# Nanobody substitutions against L-threonylcarbamoyladenylate synthase

The target is L-threonylcarbamoyladenylate synthase from an Acidimicrobiia bacterium.

Target sequence: MIKQALVALTKDLVVGVPTDTVYGLAVNAYSESALDRLFEVKGRPADRPIAVLVSGIEQAQKVVEFNPKARELAERYWPGPLTLVLRKSSGVPEHIGNPANRTVGVRMPKHQVALQILADGGPLLVSSANRSGQAPAVDSIAAQEMFGEEVAFYLPGAAGAGESSTVVDLSGTEPVILRAGPVKI

Starting nanobody, numbered sequentially: QVQLVESGGGSVQAGGSLRLSCAASGQTFNIVRMGWFRQAPGKEREGVAALNPSTGSTYYADSVKGRFTVSLDNAKNTVYLQMNSLKPEDTALYYCAATTDRDYPYGIFDGMDYWGQGTQVTVSA

Modelled complex:
């Protein structure tokens, strides 16, 4: 099952992936064409970037520049429902993150299946499995019913019961909470 | 979709109060964030206050902190902006906005999908 998802990701296809918060739709983070297809499938405006999921701090450092506060928070709260917004590392393509200020939201999910895919296949751009205005799918069955063949492969499983992540912007001089969530900082 | 209708705008003297209302209709159960924005003539639209309906968390622009309060009436699907100690610089067209986008925002006021028509607030000296 995981190998089939990895093959689909290398072909720039959209894959369903369970996470600790939502059942997600995922693409290889470095594929602009896959990201375009994901936005088309969801009907999501192109100017709305999405977070990068990572297998841990080492993988995250290839995408974003860590600072001491970001390392402290990641060591304390990852894997878990905390998204860190940080400055992009040099050489990271423009389609990843927010082009207006060159930042990217990164998170290490607390879900075994998601972590295995990230470890074996690299970072993923992931969005919740819902069409505009609808509740997100809670598992692979609901996601397959919603998206059909628009998604190439659905990893079996269900989302965790977790709330949406806390989002903190650490790219500037002072932390800014962009979204309240279960992690309190 | 979601449709948003603002009301409660008007004219008031400096120091006064107004309460704006924003009634939401349609597929409102998927709204994950609502907020108030304003645009003065010749200026860019700016975020004023935001609320997460599921957690109750609120956020305010620095210019209105302590004077404005955002709140939600779940039974009526209506969000309110209580504006106290109004100043002439609060004069603007006020918009209600909402999003069903569950992906994280890059800013507190980013990513709004739905907008109301606006309601005018005028504060005289």
């Amino acid at each position: 099952m995981i190998k089939q998802a990895l093959v689909a990701l290398t072909k720039d296809l959209v894959v369903g992936v369970p996470t600790d918060t939502v059942y997600g739709l995922a693409v290889n983070a470095y594929s602009e064409s896959a990201l375009d297809r994901l936005f088309e499938v969801k009907g999501r405006p192109a100017d709305r970037p999405i977070a990068v999921l990572v297998s841990g701090i080492e993988q995250a450092q290839k995408v974003v520049e860590f600072n001491p506060k970001a390392r402290e928070l990641a060591e304390r709260y990852w894997p878990g429902p905390l998204t860190l917004v940080l400055r992009k590392s040099s050489g990271v393509p423009e389609h990843i993150g927010n082009p207006a200020n060159r930042t990217v939201g990164v998170r290490m999910p607390k879900h075994q299946v998601a972590l295995q895919i990230l470890a074996d296949g690299g970072p993923l751009l992931v969005s919740s499995a819902n069409r505009s205005g609808q509740a997100p799918a809670v598992d692979s069955i609901a996601a397959q019913e919603m998206f059909g063949e628009e998604v190439a492969f659905y990893l079996p499983g269900a989302a965790g019961a977790g709330e949406s992540s806390t989002v903190v912007d650490l790219s500037g001089t002072e932390p800014v909470i962009l979204r309240a969530g279960p992690v309190k900082i | 979709q979601v449709q948003l209708v603002e009301s409660g705008g008007g004219s008031v003297q400096a120091g006064g109060s107004l309460r704006l209302s924003c009634a939401a209709s349609g597929q409102t159960f998927n709204i994950v964030r609502m907020g108030w924005f304003r645009q003065a003539p010749g200026k860019e639209r700016e975020g004023v206050a935001a609320l997460n309906p599921s957690t109750g968390s609120t956020y305010y622009a620095d210019s209105v902190k302590g004077r404005f309060t955002v709140s939600l009436d779940n039974a009526k699907n209506t969000v309110y902006l209580q504006m106290n100690s109004l100043k002439p610089e609060d004069t603007a067209l006020y918009y209600c906005a909402a999003t069903t986008d569950r992906d994280y925002p890059y800013g507190i006021f980013d990513g709004m999908d739905y907008w109301g028509q606006g309601t005018q607030v005028t504060v005289s000296a």

All structures and outcomes here come from computation, and none is measured by experiment.

## CDR2 and the front of CDR3

Trial 1 puts Y59R/D103N on the binder, and predicted affinity falls far below the working design, initially the starting nanobody. Tyr59 in CDR2 only grazes target Ile177 to Ala180, while Asp103 in CDR3 forms a salt bridge with target Arg44 and hydrogen bonds to Ser127 and the Ser128 backbone. Asparagine lacks the charge for that bridge, but the variant has no reliable pose and either substitution could be responsible.

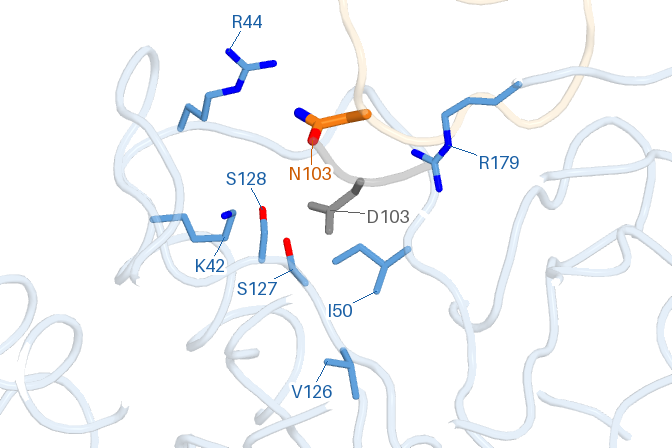
D103N near target Lys42, Arg44, Ser127 and Ser128, with the old side chain gray, the new one orange and target residues blue. These views use one predicted model apiece and draw its polar contacts as dashes; only those that persist from model to model count as bonds in the text.

Trial 2, D103W/G111I, is likely a far poorer binder than the working design. Tryptophan replaces the small acid with a bulky neutral ring, and isoleucine restricts the backbone where CDR3 Gly111 hydrogen bonds to target Arg48. Either could explain why the complex is uncertain.

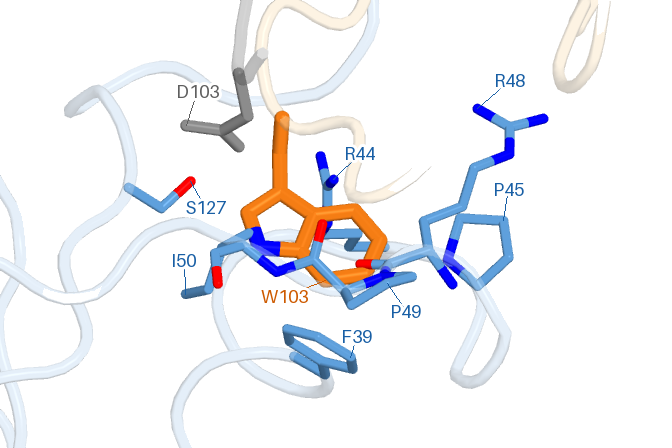
D103W laid onto the earlier design's pose, near target Arg44, Arg48 and Ser127.

In trial 3, R102D appears to leave the modelled binder worse at binding. Binder Arg102 rests against target Pro136, and the shorter, oppositely charged aspartate may lose that contact, though no dependable pose confirms this.

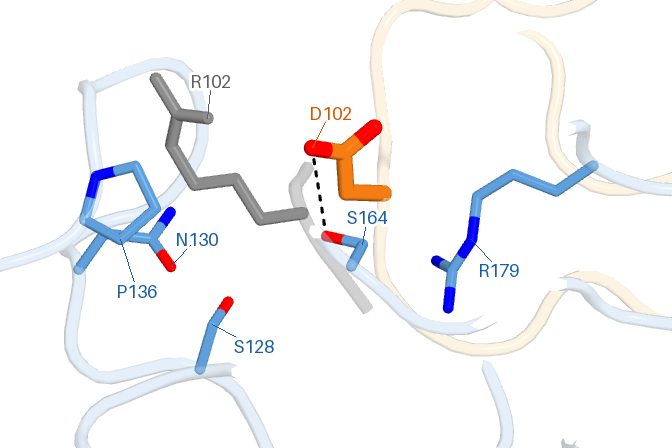
R102D near target Ser128, Pro136 and Arg179.

## CDR3 beside target Leu178

Trial 4 introduces G107Y, and predicted affinity decreases. Binder Gly107 just brushes target Leu178, and the tyrosine variant cannot be placed reliably. The loop may need glycine's small size or backbone freedom.

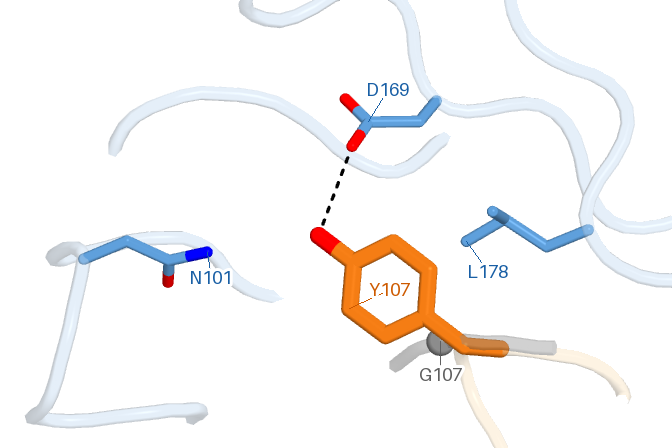
G107Y near target Asn101, Asp169 and Leu178.

Trial 5, G107L, is likely a poorer binder than the working design. Leucine could in principle pair with target Leu178, yet the pose is again uncertain, suggesting that the difficulty extends beyond aromatic rings.

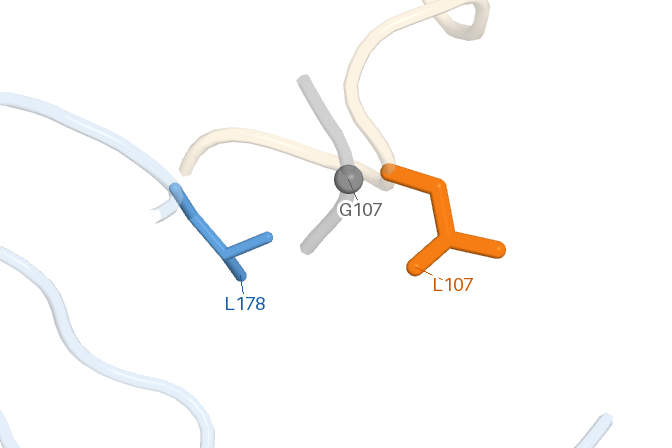
G107L beside target Leu178.

In trial 6, I108M/Y114I appears to weaken binding in the model. Binder Ile108 lies against target Leu178, while Tyr114 has no lasting target contact. Flexible methionine may fit less snugly, or Tyr114 may support the loop; the unresolved pose cannot distinguish these.

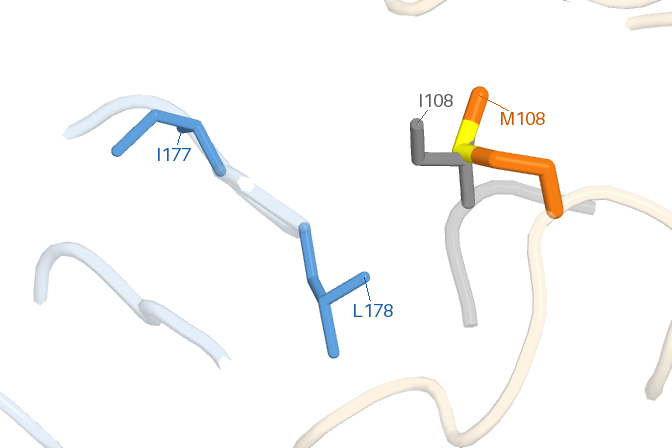
I108M near target Ile177 and Leu178.

Trial 7 introduces P105I/D113R, and predicted affinity drops sharply. Binder Pro105 lightly touches target Val167 and Leu178, and Asp113 forms a salt bridge with target Arg48. Replacing that acid with arginine would set two positive charges together, a plausible cause, though the substitutions are not separated and the pose is unreliable.

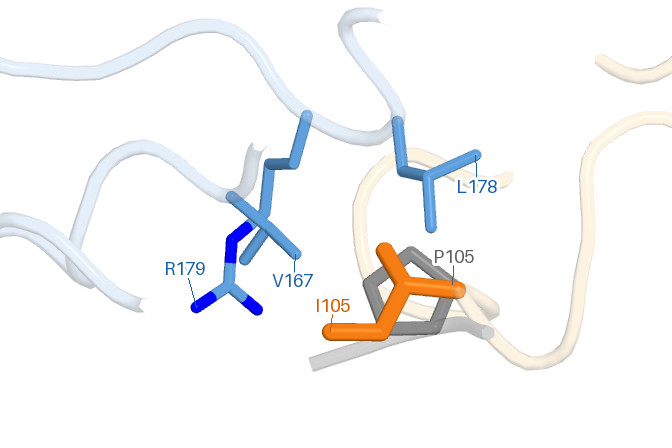
P105I near target Val167, Leu178 and Arg179.

## CDR2 position 54 and CDR3 positions 107 and 108

Trial 8, S54K, is likely a better binder and becomes the working design. Neither serine nor lysine at this CDR2 position touches the target consistently, so the contacts do not explain the gain.

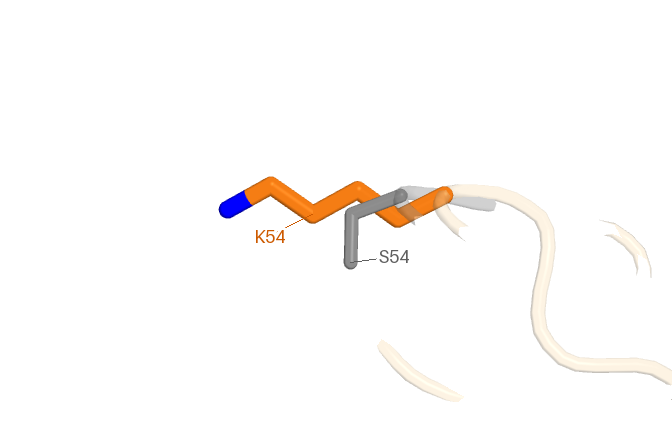
S54K, with no target residue close enough to be drawn.

In trial 9, G107F appears to leave the modelled binder much worse at binding. A ring again replaces the glycine skimming target Leu178, and no trustworthy pose emerges. Tyrosine, leucine and phenylalanine all fare worse, consistent with a position that cannot accommodate bulk.

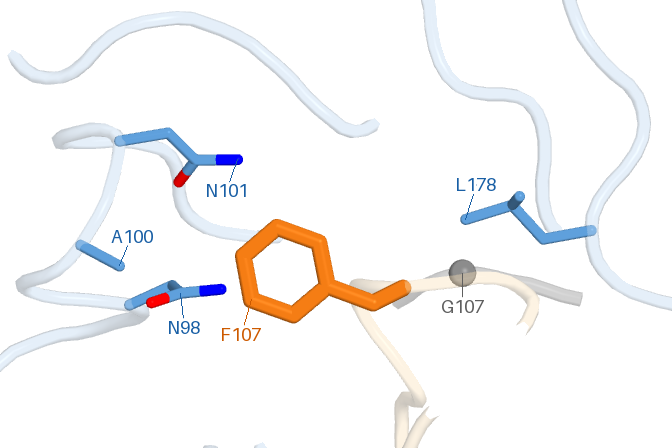
G107F near target Asn98, Asn101 and Leu178.

Trial 10 combines G107Y/I108M, and predicted affinity falls far below the working design. Both positions face target Leu178, and the complex is poorly defined. G107Y is already unfavorable alone, while methionine's share remains unknown.

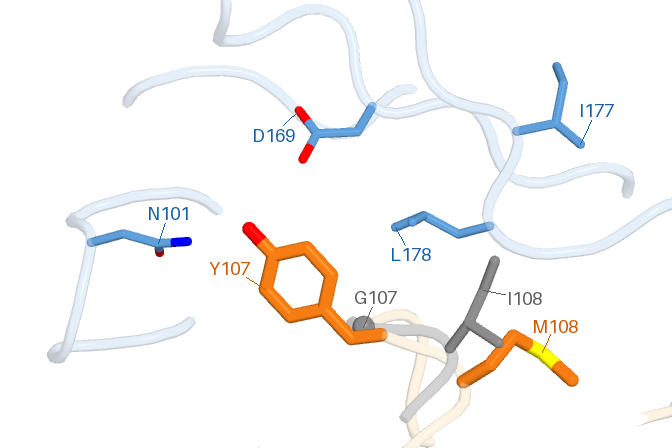
G107Y/I108M near target Asn101, Asp169, Ile177 and Leu178.

Trial 11, I108S, is likely a poorer binder than the working design. Serine hydrogen bonds to the backbone of target Leu178, and the two backbones also bond, but isoleucine's nonpolar contact is gone. A close hydrophobic fit seems to be worth more here than those polar bonds.

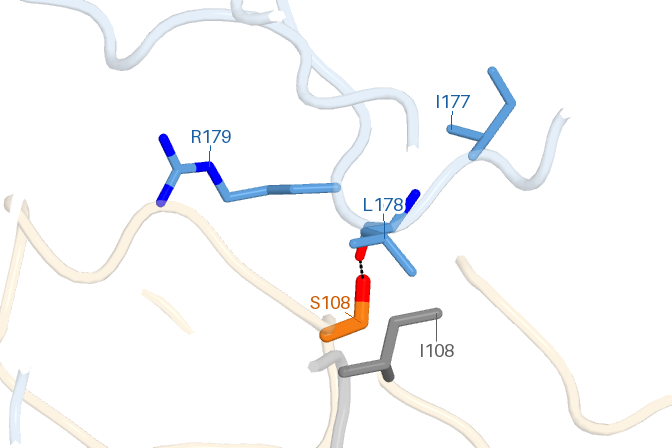
I108S near target Ile177, Leu178 and Arg179.

## CDR2 position 52 and CDR3 positions 103 to 106

In trial 12, N52Y appears to leave the modelled binder much better at binding, and it joins S54K in the working design. Binder Asn52 has no regular target contact, whereas tyrosine lies against target Leu178 and Arg179 and hydrogen bonds to the Leu178 backbone. The gain probably comes from a ring that spans the gap and offers both a broad surface and a polar tip.

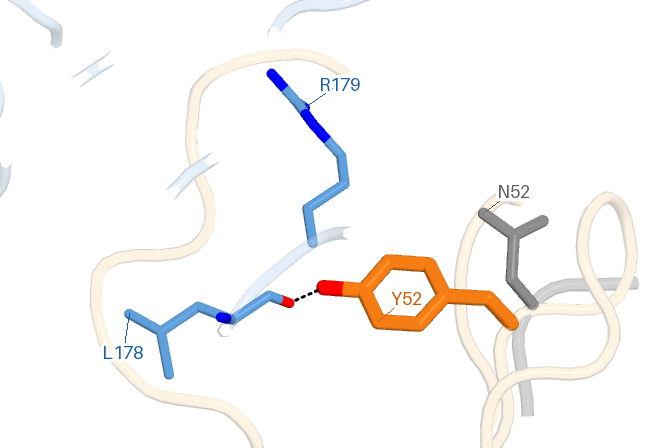
N52Y beside target Leu178 and Arg179.

Trial 13 introduces D103E, and predicted affinity decreases. Glutamate keeps the hydrogen bonds to target Ser127 and Ser128 but loses the Arg44 salt bridge and the Ile50 contact. Binder Pro105 also leaves target Val167, and binder Met112 loses its backbone bond to target Arg48. With charge unchanged, the extra methylene probably shifts the loop, so aspartate's length seems to matter.

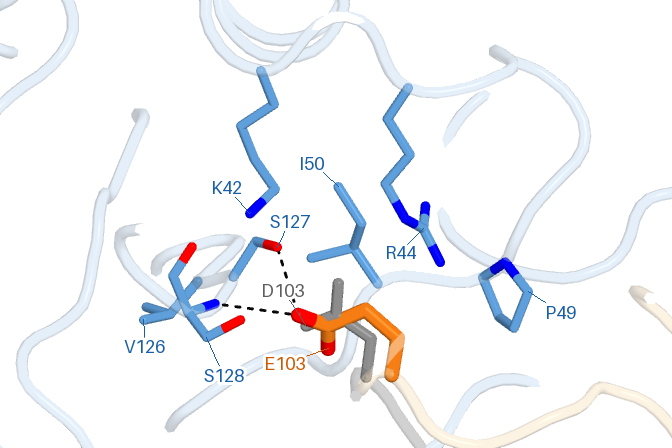
D103E near target Lys42, Arg44, Ile50, Ser127 and Ser128.

Trial 14, Y104E/Y106S, is likely a far poorer binder. In the working design, binder Tyr104 nestles among target Pro49, Ile50, Ala51, Val85, Gly105 and Val167, hydrogen bonding to the Gly105 backbone; glutamate retains only Ala51 and Val167. Binder Tyr106 touches target Arg48 and Pro49, and serine keeps only Pro49. Binder Asn30 also loses its bond to target Gly133. Removing both rings probably leaves a largely nonpolar patch poorly covered.

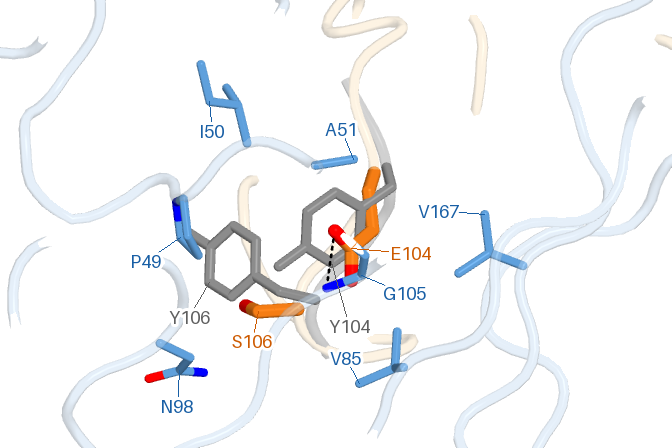
Y104E/Y106S near target Pro49, Ile50, Ala51, Val85, Gly105 and Val167.

## Around target Arg179 and Val167

In trial 15, Y52R appears to leave the modelled binder much worse at binding, with no settled pose. Arginine gives up tyrosine's ring contact with target Leu178 and Arg179 and may be repelled by the latter. Like the original asparagine, it lacks the aromatic face this spot seems to favor.

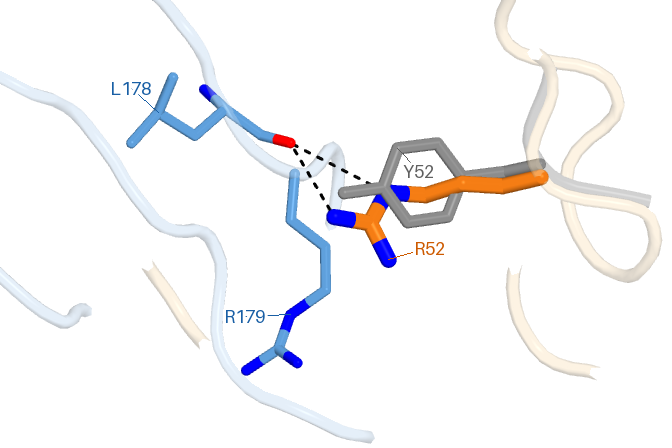
Y52R beside target Leu178 and Arg179.

Trial 16 introduces Y59K, and predicted affinity drops steeply, leaving the pose uncertain. Binder Tyr59 only skirts target Ile177 to Ala180, yet its replacement alone is costly. As with Y59R in trial 1, losing the ring or placing positive charge near target Arg179 may be responsible.

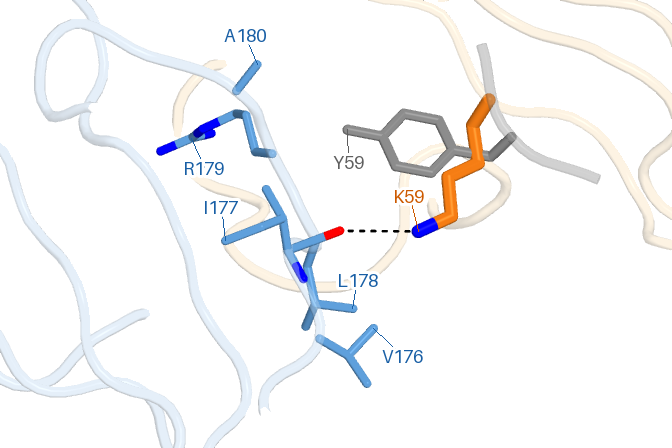
Y59K near target Ile177, Leu178, Arg179 and Ala180.

Trial 17, Y104N, is likely a far poorer binder. Asparagine merely grazes target Arg44 and Pro49, losing tyrosine's extensive contacts, and a new contact between binder Thr55 and target Ala180 does not compensate. This isolates position 104 and suggests that, as with glutamate, a smaller polar side chain cannot stand in for the ring.

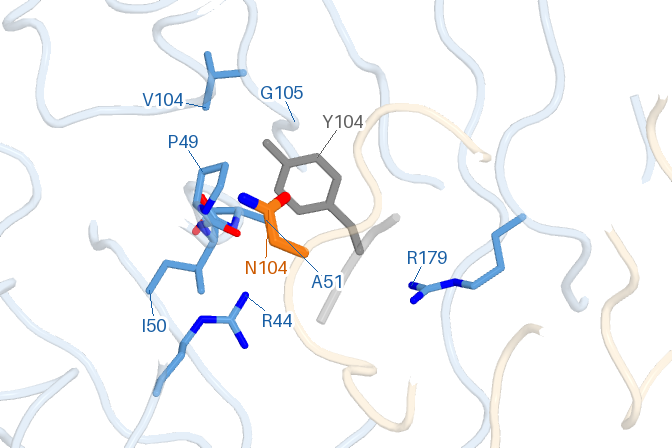
Y104N near target Arg44, Pro49, Ile50, Ala51 and Gly105.

In trial 18, P105I/F109Y appears to improve binding in the model, and both substitutions enter the working design. Binder Pro105 had contacted target Val167, Leu178 and Arg179; isoleucine keeps only Val167. Neither residue at CDR3 position 109 holds a target contact, so the gain is unexplained and cannot be assigned to either substitution. The tolerance of isoleucine here does point toward D113R as the problem in trial 7.

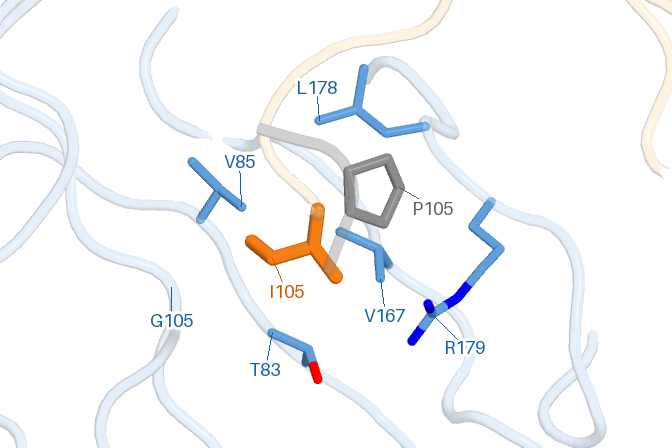
P105I near target Val85, Val167, Leu178 and Arg179.

## What the target favors

The best design carries N52Y/S54K/P105I/F109Y and is predicted to bind far better than the start, with a confidently modelled interface.

Final nanobody: QVQLVESGGGSVQAGGSLRLSCAASGQTFNIVRMGWFRQAPGKEREGVAALYPKTGSTYYADSVKGRFTVSLDNAKNTVYLQMNSLKPEDTALYYCAATTDRDYIYGIYDGMDYWGQGTQVTVSA

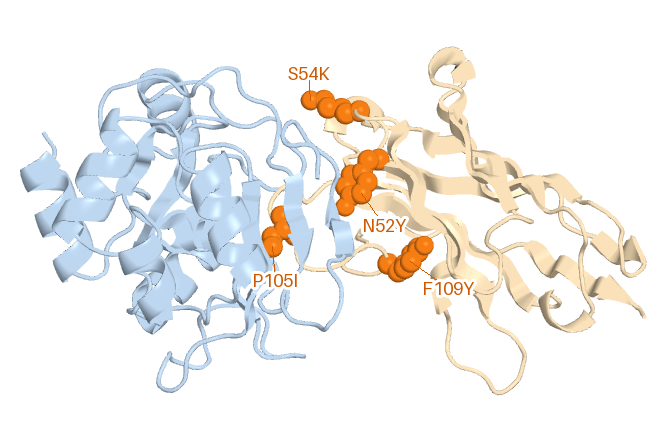
The final complex, with the target pale blue, the binder pale orange and side chains that differ from the start as orange spheres.

The predictions favor acids facing the target's basic patch. In the final model, binder Asp103 pairs with target Lys42 and Arg44 and hydrogen bonds to Ser127 and Ser128. Binder Asp101 pairs with target Arg44 and Arg48, and binder Asp113 with Arg48, which also bonds to the binder backbone at Gly111 and Met112.

They also favor tyrosines at binder positions 104 and 106 around target Pro49. Their exact placement varies between models: in the final one, Tyr106 takes the Ile50, Val85 and Gly105 patch, while Tyr104 lies against Arg48 and Pro49.

Along target Ile177 to Arg179, the preferred side chains combine nonpolar contact with hydrogen bonds to the backbone: binder Tyr52 bonds to Leu178 and binder Tyr59 to Ile177. Binder Ile108 covers target Leu178, Ile105 meets target Val167, and Arg102 rests on target Pro136. Lys54 and Tyr109 are retained without a clear interface role.

The predictions argue against bulk at binder position 107, positive charge at 52 or 59, a longer acid at 103, charge reversal at 102 and probably 113, and smaller polar side chains at 104 or 108.